The target is a putative N-acetyltransferase from Aeromonas diversa, possibly just one domain of it, and the binder is a nanobody.

Target sequence: MTLTLRYEPLQSHHLKALAEVLMSPAVYQHIGGEVPPLHQFTLGLERAIAGPPAHCQDQRWLNYLVRSESGAILGRLEATIHHQIAEVAFLLSPDYWGRGIGTRALTWLHDEIYRVSGVREYWATTVHDNLRCQHLLTRCGYQGCAVPTHPLLSYDEGDLVFRYIMAV

Starting nanobody: EVQLVESGGGLVQPGGSLRLSCAASGFGLDPHNMSWVRQAPGKGLEWVSYIDWDGDTNNYADSVKGRFTISRDNSKNTLYLQMNSLRAEDTASYYCARDPPTGKLYDVWGQGTLVTVSS

Computed backbone of the complex, before any changes:
Amino acid sequence: MTLTLRYEPLQSHHLKALAEVLMSPAVYQHIGGEVPPLHQFTLGLERAIAGPPAHCQDQRWLNYLVRSESGAILGRLEATIHHQIAEVAFLLSPDYWGRGIGTRALTWLHDEIYRVSGVREYWATTVHDNLRCQHLLTRCGYQGCAVPTHPLLSYDEGDLVFRYIMAV
Amino acid sequence: EVQLVESGGGLVQPGGSLRLSCAASGFGLDPHNMSWVRQAPGKGLEWVSYIDWDGDTNNYADSVKGRFTISRDNSKNTLYLQMNSLRAEDTASYYCARDPPTGKLYDVWGQGTLVTVSS
Repeated sequence: MTLTLRYEPLQSHHLKALAEVLMSPAVYQHIGGEVPPLHQFTLGLERAIAGPPAHCQDQRWLNYLVRSESGAILGRLEATIHHQIAEVAFLLSPDYWGRGIGTRALTWLHDEIYRVSGVREYWATTVHDNLRCQHLLTRCGYQGCAVPTHPLLSYDEGDLVFRYIMAV
Repeated sequence: EVQLVESGGGLVQPGGSLRLSCAASGFGLDPHNMSWVRQAPGKGLEWVSYIDWDGDTNNYADSVKGRFTISRDNSKNTLYLQMNSLRAEDTASYYCARDPPTGKLYDVWGQGTLVTVSS
């Protein structure tokens, strides 16, 4: 039986339960090294939920919770839309890795970005050691590429860069 | 391990001044745009100020324009917020953070420093 997924806008009342699912060494091994204190995890996501300040008027920030049909929290999705591209990111509970959930969630996110904005060009960054993320991106149609000349807000020096243009 | 540490908060009377510092470690500040945000007791987050990587572009929330000045010293890996003409409404925990917060699935920011403006 295929697990049914539900997606909803991330809200502040989700953050405690989301932290319990995502604040683990396995999750942070390839994205920051250490699990942050709960307060910092929560404040970071509250900033993202509050949306872009006045100096970022040309950006849209999208944040979603991923659930099973039974209500279990599986992870989160994010997109930053700017300059007619979207930079995407995703984080899933280790309990749900290896089940095709990442592919389905990212595909849903692409469709949602297109639905709300018309943007079809998606970018992601990850580190060399995060092979799971690299394989997931490749499976979703992303291709590795050089750092672009246009702004890429999520890029840190040394990151791998992936790009996908969705056919519609 | 990447880390931001804020300092310089405290109790101050209305009309007073404070200078906040944000020290970065585990990464270089110089390639990154930075913001100050604050959270008043029982309230949501409020963006306060932004500075680009080389200091050429600065922005401020309307509530602090003309009173607060953001700056950076990349050689010391440190971000600053000079707060003048403080008001009771500026009472909050102040945080520095990389800007924008998105794209890494976690935000790099510090523990905060408390500013209390009280007569």

The target's site spans a helix bearing Leu43 and Arg47, strands carrying Trp61, Glu78, Thr80, Ala89 and Leu91, and loops presenting His55 and Asp156. Numbering is sequential along each chain, not by antibody convention. Every structure and binding outcome here comes from computation rather than experiment.

## Variant 1: positions 101 and 103

In the nanobody's CDR3 loop, Pro101 rests against target Arg47 and Trp61, while the Gly103 backbone hydrogen-bonds to target Glu78. Can you tell me whether p.Pro101Ala with p.Gly103Ser improves predicted affinity?

Result: No, predicted affinity drops. The variant has no reliable pose, so contacts cannot explain the loss or assign it to either substitution.

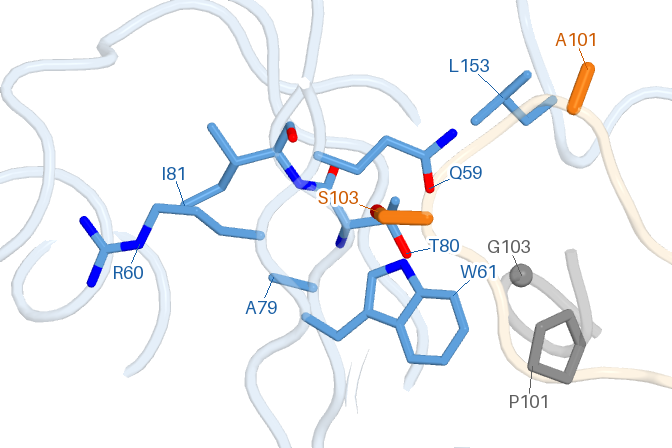
Substitutions p.Gly103Ser and p.Pro101Ala, laid onto the earlier pose near target Trp61, Thr80 and Leu153, with old side chains gray, new ones orange and target residues blue. These views use one predicted model apiece and draw its polar contacts as dashes; some don't hold up in repeat predictions, and the text doesn't count them.

## Variant 2: positions 50, 59 and 103

CDR2 residues Tyr50 and Asn59 lie against target His55, and Gly103 bonds to target Glu78. Would p.Tyr50Arg, p.Asn59Asp and p.Gly103Thr together hurt the modelled grip?

Result: Yes, they are predicted to weaken binding. Again no dependable pose emerges to show why, and the starting design remains the current lead.

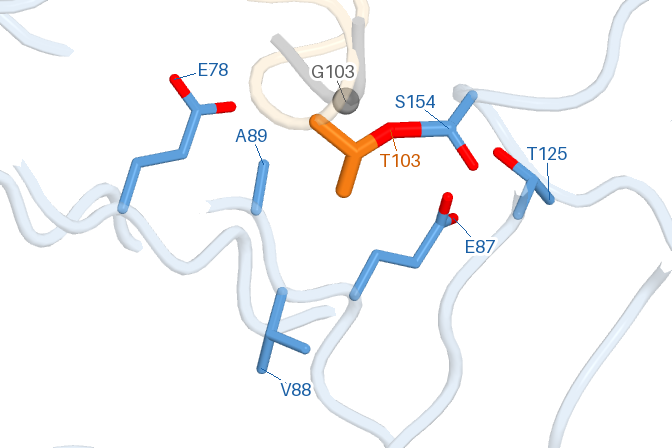
Substitution p.Gly103Thr beside target Glu78, Glu87, Val88 and Ala89.

## Variant 3: positions 102 and 106

In CDR3, Thr102 hydrogen-bonds to target Glu78 and Thr80, and Tyr106 leans on target Tyr28 and Ile31. What would you predict p.Thr102Met with p.Tyr106Ser does to target engagement?

Result: Stronger engagement is predicted, and both substitutions enter the current lead. Met102 lies along target Thr80, Glu87, Val88 and Ser154, while Ser106 only grazes the target. A long, flexible side chain may fill this surface better than threonine, though neither substitution is tested alone.

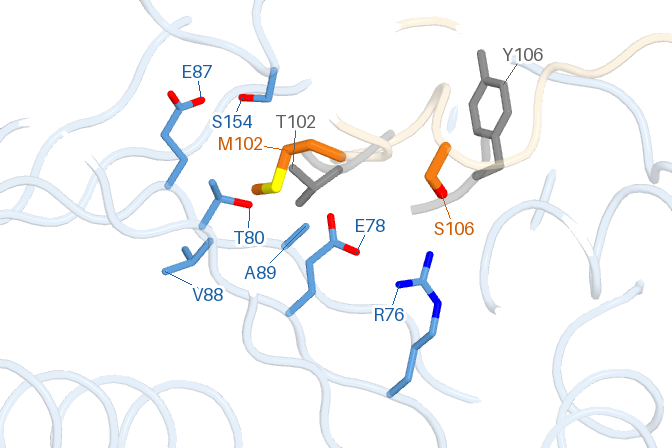
Substitutions p.Thr102Met and p.Tyr106Ser among target Arg76, Thr80, Glu87, Val88 and Ser154.

## Variant 4: position 103

The nanobody's Gly103 holds target Glu78 through its backbone alone. Is p.Gly103Ser a predicted upgrade over the current lead?

Result: Yes, it is a computed upgrade and is carried forward. Ser103 keeps the backbone bond and adds a side-chain bond to target Glu78, plausibly because a hydroxyl suits that carboxylate. The same substitution appears in variant 1, so its company evidently matters.

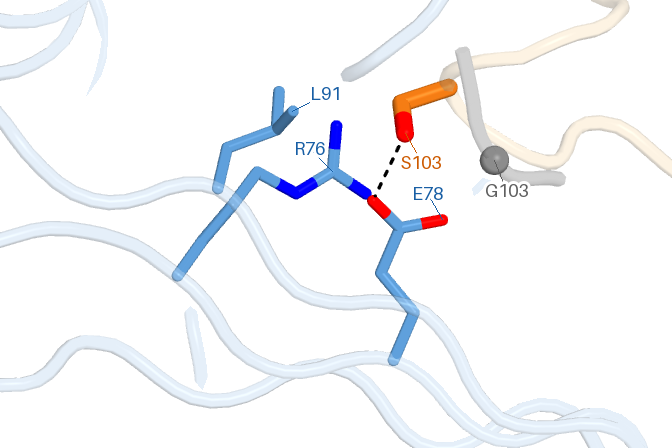
Substitution p.Gly103Ser near target Arg76, Glu78 and Leu91, with the old binder laid onto the new pose.

## Variant 5: positions 28, 32 and 100

In CDR1, Gly28 has no steady target contact and His32 hydrogen-bonds to target Asp156; CDR3's Pro100 sits against target Trp61, Thr80 and Leu153. Would p.Gly28Thr, p.His32Lys and p.Pro100Thr be expected to raise or lower binding?

Result: Neither; predicted binding is about unchanged, and the current lead stays. Thr28 finds no lasting partner, Lys32 forms a salt bridge with target Asp156, and Thr100 trades packing for a backbone bond to target Arg47. The nanobody's Asp99 loses its salt bridge to that arginine, so gains and losses may cancel.

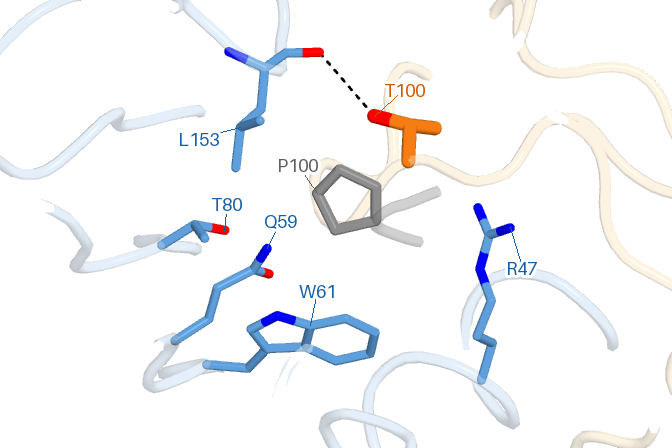
Substitution p.Pro100Thr near target Arg47, Trp61, Thr80 and Leu153.

## Variant 6: positions 32, 100 and 104

His32 and Pro100 sit as before, while CDR3's Lys104 hydrogen-bonds to target Thr125 and Ser154 and pairs with target Asp159. With p.His32Lys, p.Pro100Thr and p.Lys104Ile, is modelled binding tightened or loosened?

Result: Tightened, by the look of the prediction, and all three join the current lead. The pose shifts: Lys32 pairs with target Asp156, Thr100 merely brushes target Arg47, and Ile104 settles against target Arg76, Glu78, Ala89, Phe90 and Leu91, its backbone bonding to Glu78. Comparison with variant 5 points to isoleucine, which probably suits this partly hydrophobic patch.

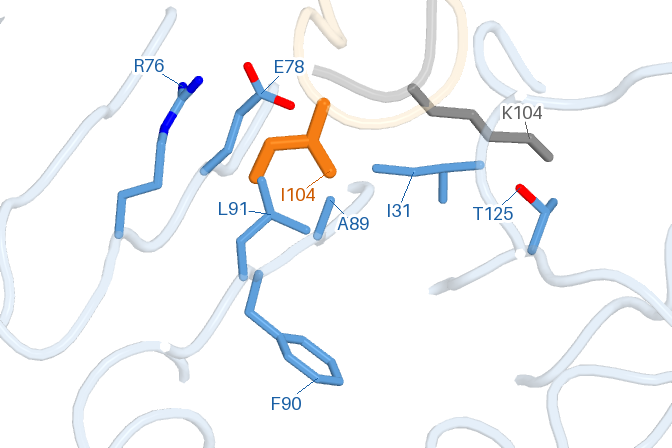
Substitution p.Lys104Ile near target Arg76, Glu78, Ala89, Phe90 and Leu91.

## Variant 7: positions 101 and 102

The nanobody's Pro101 now touches target Trp61, Thr80 and Leu153, and its Met102 touches target Glu78, Glu87, Val88, Ala89 and Ser154. Could you say whether p.Pro101Ala with p.Met102Phe improves predicted affinity?

Result: No, predicted affinity is steady, and neither is kept. Ala101 lets go of target Leu153, while Phe102 picks it up and covers much of methionine's surface. The larger residue may compensate for the smaller.

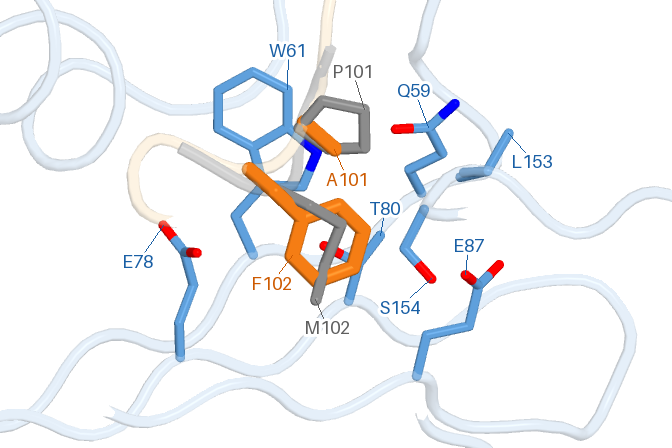
Substitutions p.Met102Phe and p.Pro101Ala among target Trp61, Thr80, Glu87 and Leu153.

## Variant 8: position 104

The nanobody's Ile104 covers the target patch around Ala89, Phe90 and Leu91. Would p.Ile104Thr hurt the predicted grip?

Result: Yes, modelled binding weakens greatly, and Ile104 stays. Thr104 adds a hydrogen bond to target Glu78 and still reaches Ala89 and Leu91, but no longer packs against Arg76, Glu78 or Phe90. A polar bond apparently cannot replace isoleucine's nonpolar bulk.

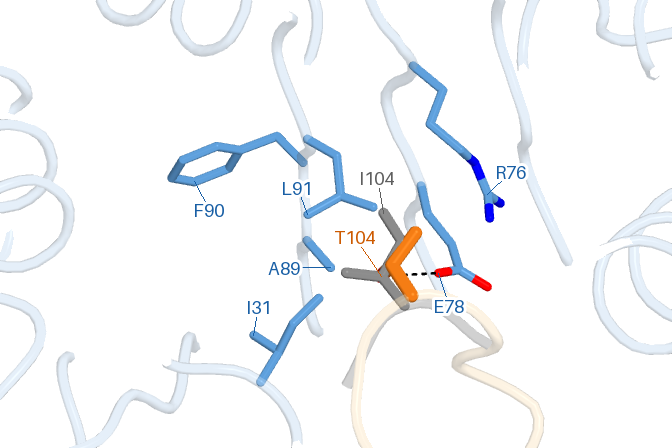
Substitution p.Ile104Thr beside target Glu78, Ala89, Phe90 and Leu91.

## Variant 9: position 50

CDR2's Tyr50 rests on target His55. Predict the consequence of p.Tyr50His for engagement.

Result: Probably weaker engagement, as modelled, so tyrosine is retained. His50 still meets target His55, and the nanobody's Glu1 comes near the like-charged target Glu34. The smaller ring may pack less well, but the contacts offer no firm explanation.

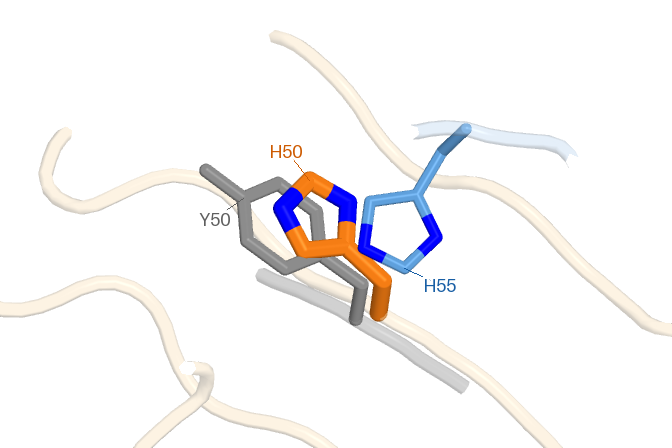
Substitution p.Tyr50His beside target His55.

## Variant 10: positions 56, 101 and 105

CDR2's Asp56 has no stable target contact; in CDR3, Pro101 touches target Trp61, Thr80 and Leu153, and Leu105 touches target Ala89. Are p.Asp56Gly, p.Pro101Ala and p.Leu105Ala together a predicted upgrade?

Result: No, they are a computed sideways move, leaving the current lead in place. Gly56 stays clear, Ala101 loses target Leu153 but bonds to Thr80 through its backbone, and Ala105 meets target Ile31 instead. These original side chains seem dispensable in this combination.

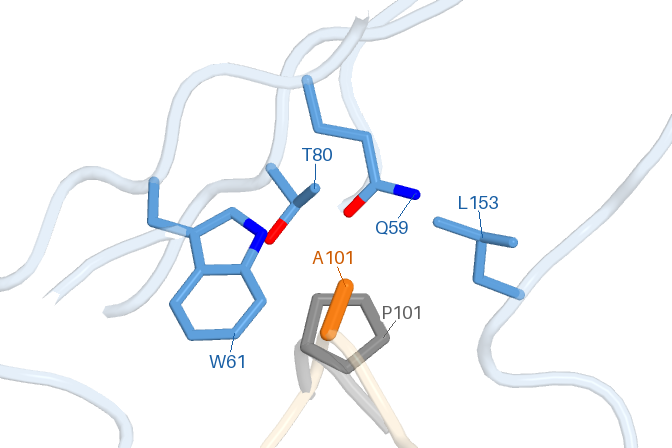
Substitution p.Pro101Ala near target Trp61, Thr80 and Leu153.

## Variant 11: positions 59, 101 and 104

The nanobody's Asn59 contacts target His55, its Pro101 the target's Trp61 surface, and its Ile104 the target's Ala89 to Leu91 patch. Would you expect p.Asn59Asp, p.Pro101Ile and p.Ile104Trp to raise or lower binding?

Result: Lower it, and sharply, in the prediction; none is adopted. Asp59 scarcely reaches target His55, and Ile101 extends to target Cys56 and Gln59. Trp104 leaves the patch for target Gly44, Leu45 and Ala48, while the nanobody's Arg98 loses its salt bridge to target Asp156. Tryptophan may be too large, though the cause is not isolated.

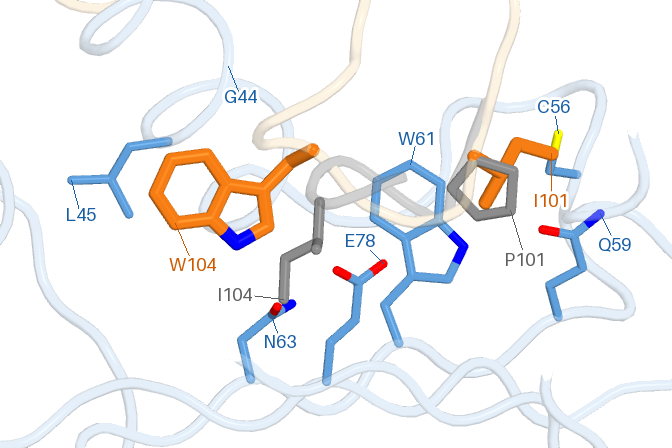
Substitutions p.Ile104Trp and p.Pro101Ile among target Gly44, Leu45, Cys56, Gln59 and Trp61.

## Variant 12: position 99

CDR3's Asp99 hydrogen-bonds to target His55. With p.Asp99Thr, is predicted binding tightened or loosened?

Result: Much loosened in the model, so aspartate stays. Thr99 lies against target Arg47 without bonding to His55, and the nanobody's Arg98 loses its backbone bond to Arg47. A carboxylate probably suits this spot near histidine and arginine, and may help position the loop.

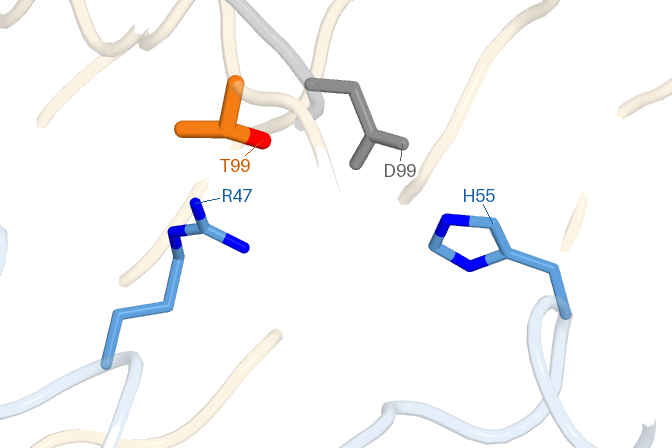
Substitution p.Asp99Thr near target Arg47 and His55.

## Variant 13: positions 35 and 50

CDR1's Ser35 just skims target His55, against which CDR2's Tyr50 packs. Can you tell me whether p.Ser35Asp with p.Tyr50Ile improves predicted affinity?

Result: No, predicted affinity drops steeply, and the current lead stands. Asp35 gains a salt bridge to target Arg47, and Ile50 still touches His55. However, the nanobody's Asn59 parts from target His55 and its Arg98 from target Asp156. These losses may outweigh the new pairing, and either substitution could be responsible.

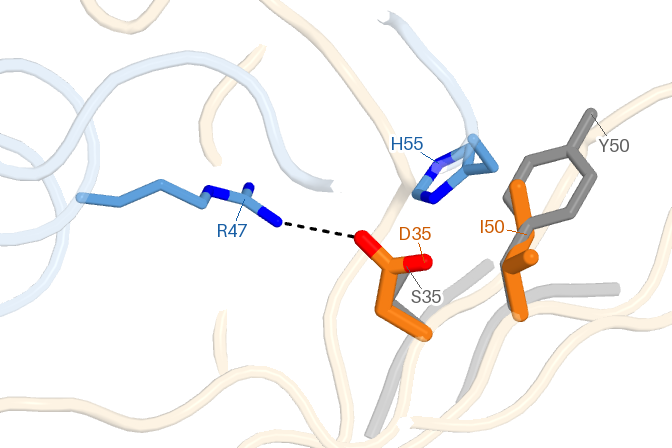
Substitutions p.Ser35Asp and p.Tyr50Ile beside target Arg47 and His55.

## Variant 14: position 102

The nanobody's Met102 stretches across target Glu78, Glu87, Val88, Ala89 and Ser154. Would p.Met102Leu hurt the modelled grip?

Result: Yes, it is predicted to weaken binding, and methionine is kept. Leu102 gains target Ala79 but misses Val88 and Ala89, and the nanobody's Asp107 loses its salt bridge to target Arg47. Leucine may lack the reach of methionine or phenylalanine.

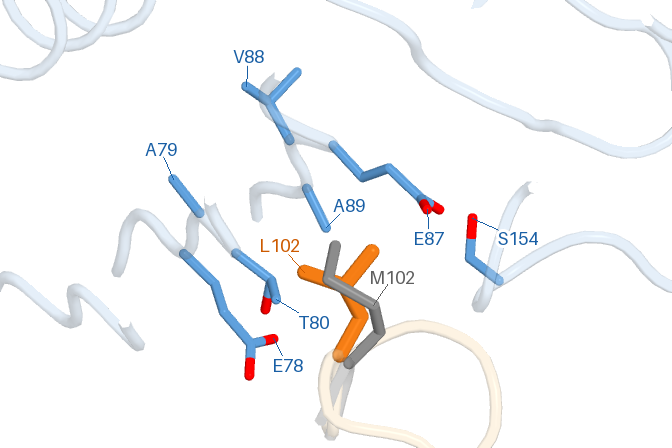
Substitution p.Met102Leu among target Glu78, Ala79, Glu87, Val88 and Ala89.

## Variant 15: positions 32 and 104

The nanobody's Lys32 pairs with target Asp156, and its Ile104 covers target Ala89, Phe90 and Leu91. What do you predict for engagement with p.Lys32Ala and p.Ile104Gly?

Result: Far weaker engagement is predicted, with no trustworthy pose, and neither is kept. Removing both a charge pair and a hydrophobic anchor is a plausible cause, but their shares are unknown.

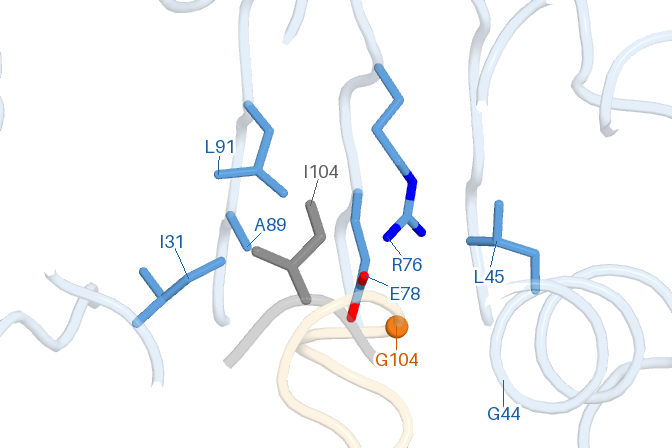
Substitution p.Ile104Gly near target Arg76, Glu78, Ala89 and Leu91.

## What this target wants

The best design is variant 6, carrying p.His32Lys, p.Pro100Thr, p.Thr102Met, p.Gly103Ser, p.Lys104Ile and p.Tyr106Ser. It is predicted to bind far better than the start, with a confidently modelled interface.

Final nanobody: EVQLVESGGGLVQPGGSLRLSCAASGFGLDPKNMSWVRQAPGKGLEWVSYIDWDGDTNNYADSVKGRFTISRDNSKNTLYLQMNSLRAEDTASYYCARDTPMSILSDVWGQGTLVTVSS

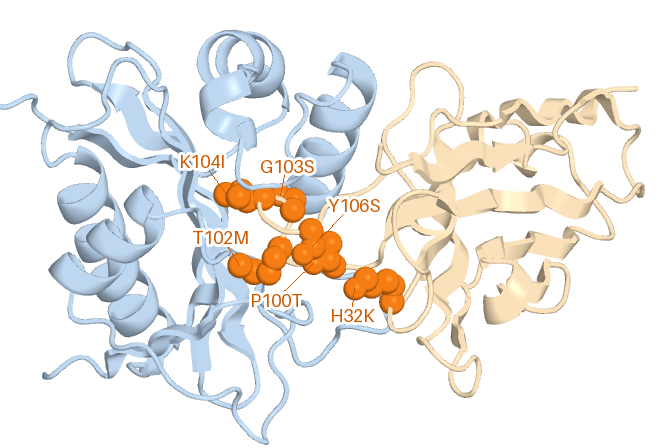
The whole final complex, with the target pale blue, the nanobody pale orange and side chains that differ from the start as orange spheres.

The predictions favor a CDR3 fitted closely to the target's strands: a long hydrophobic side chain at 102, serine at 103 bonding to target Glu78, and a medium-sized nonpolar one, isoleucine, at 104. They also favor Asp99 and Tyr50 facing target His55. In the final model, the nanobody's Lys32 and Arg98 pair with target Asp156 and its Asp107 with target Arg47, while framework Leu45 and Trp109 rest on the target helix. Nanobody positions 28, 56, 101 and 105 look more forgiving, though they are varied only in combinations.

The predictions argue against threonine at 99 or 104, leucine at 102 and histidine at 50, and, less directly, against glycine or tryptophan at 104. Above all, they discourage trading well-fitted packing at 104 for an extra hydrogen bond.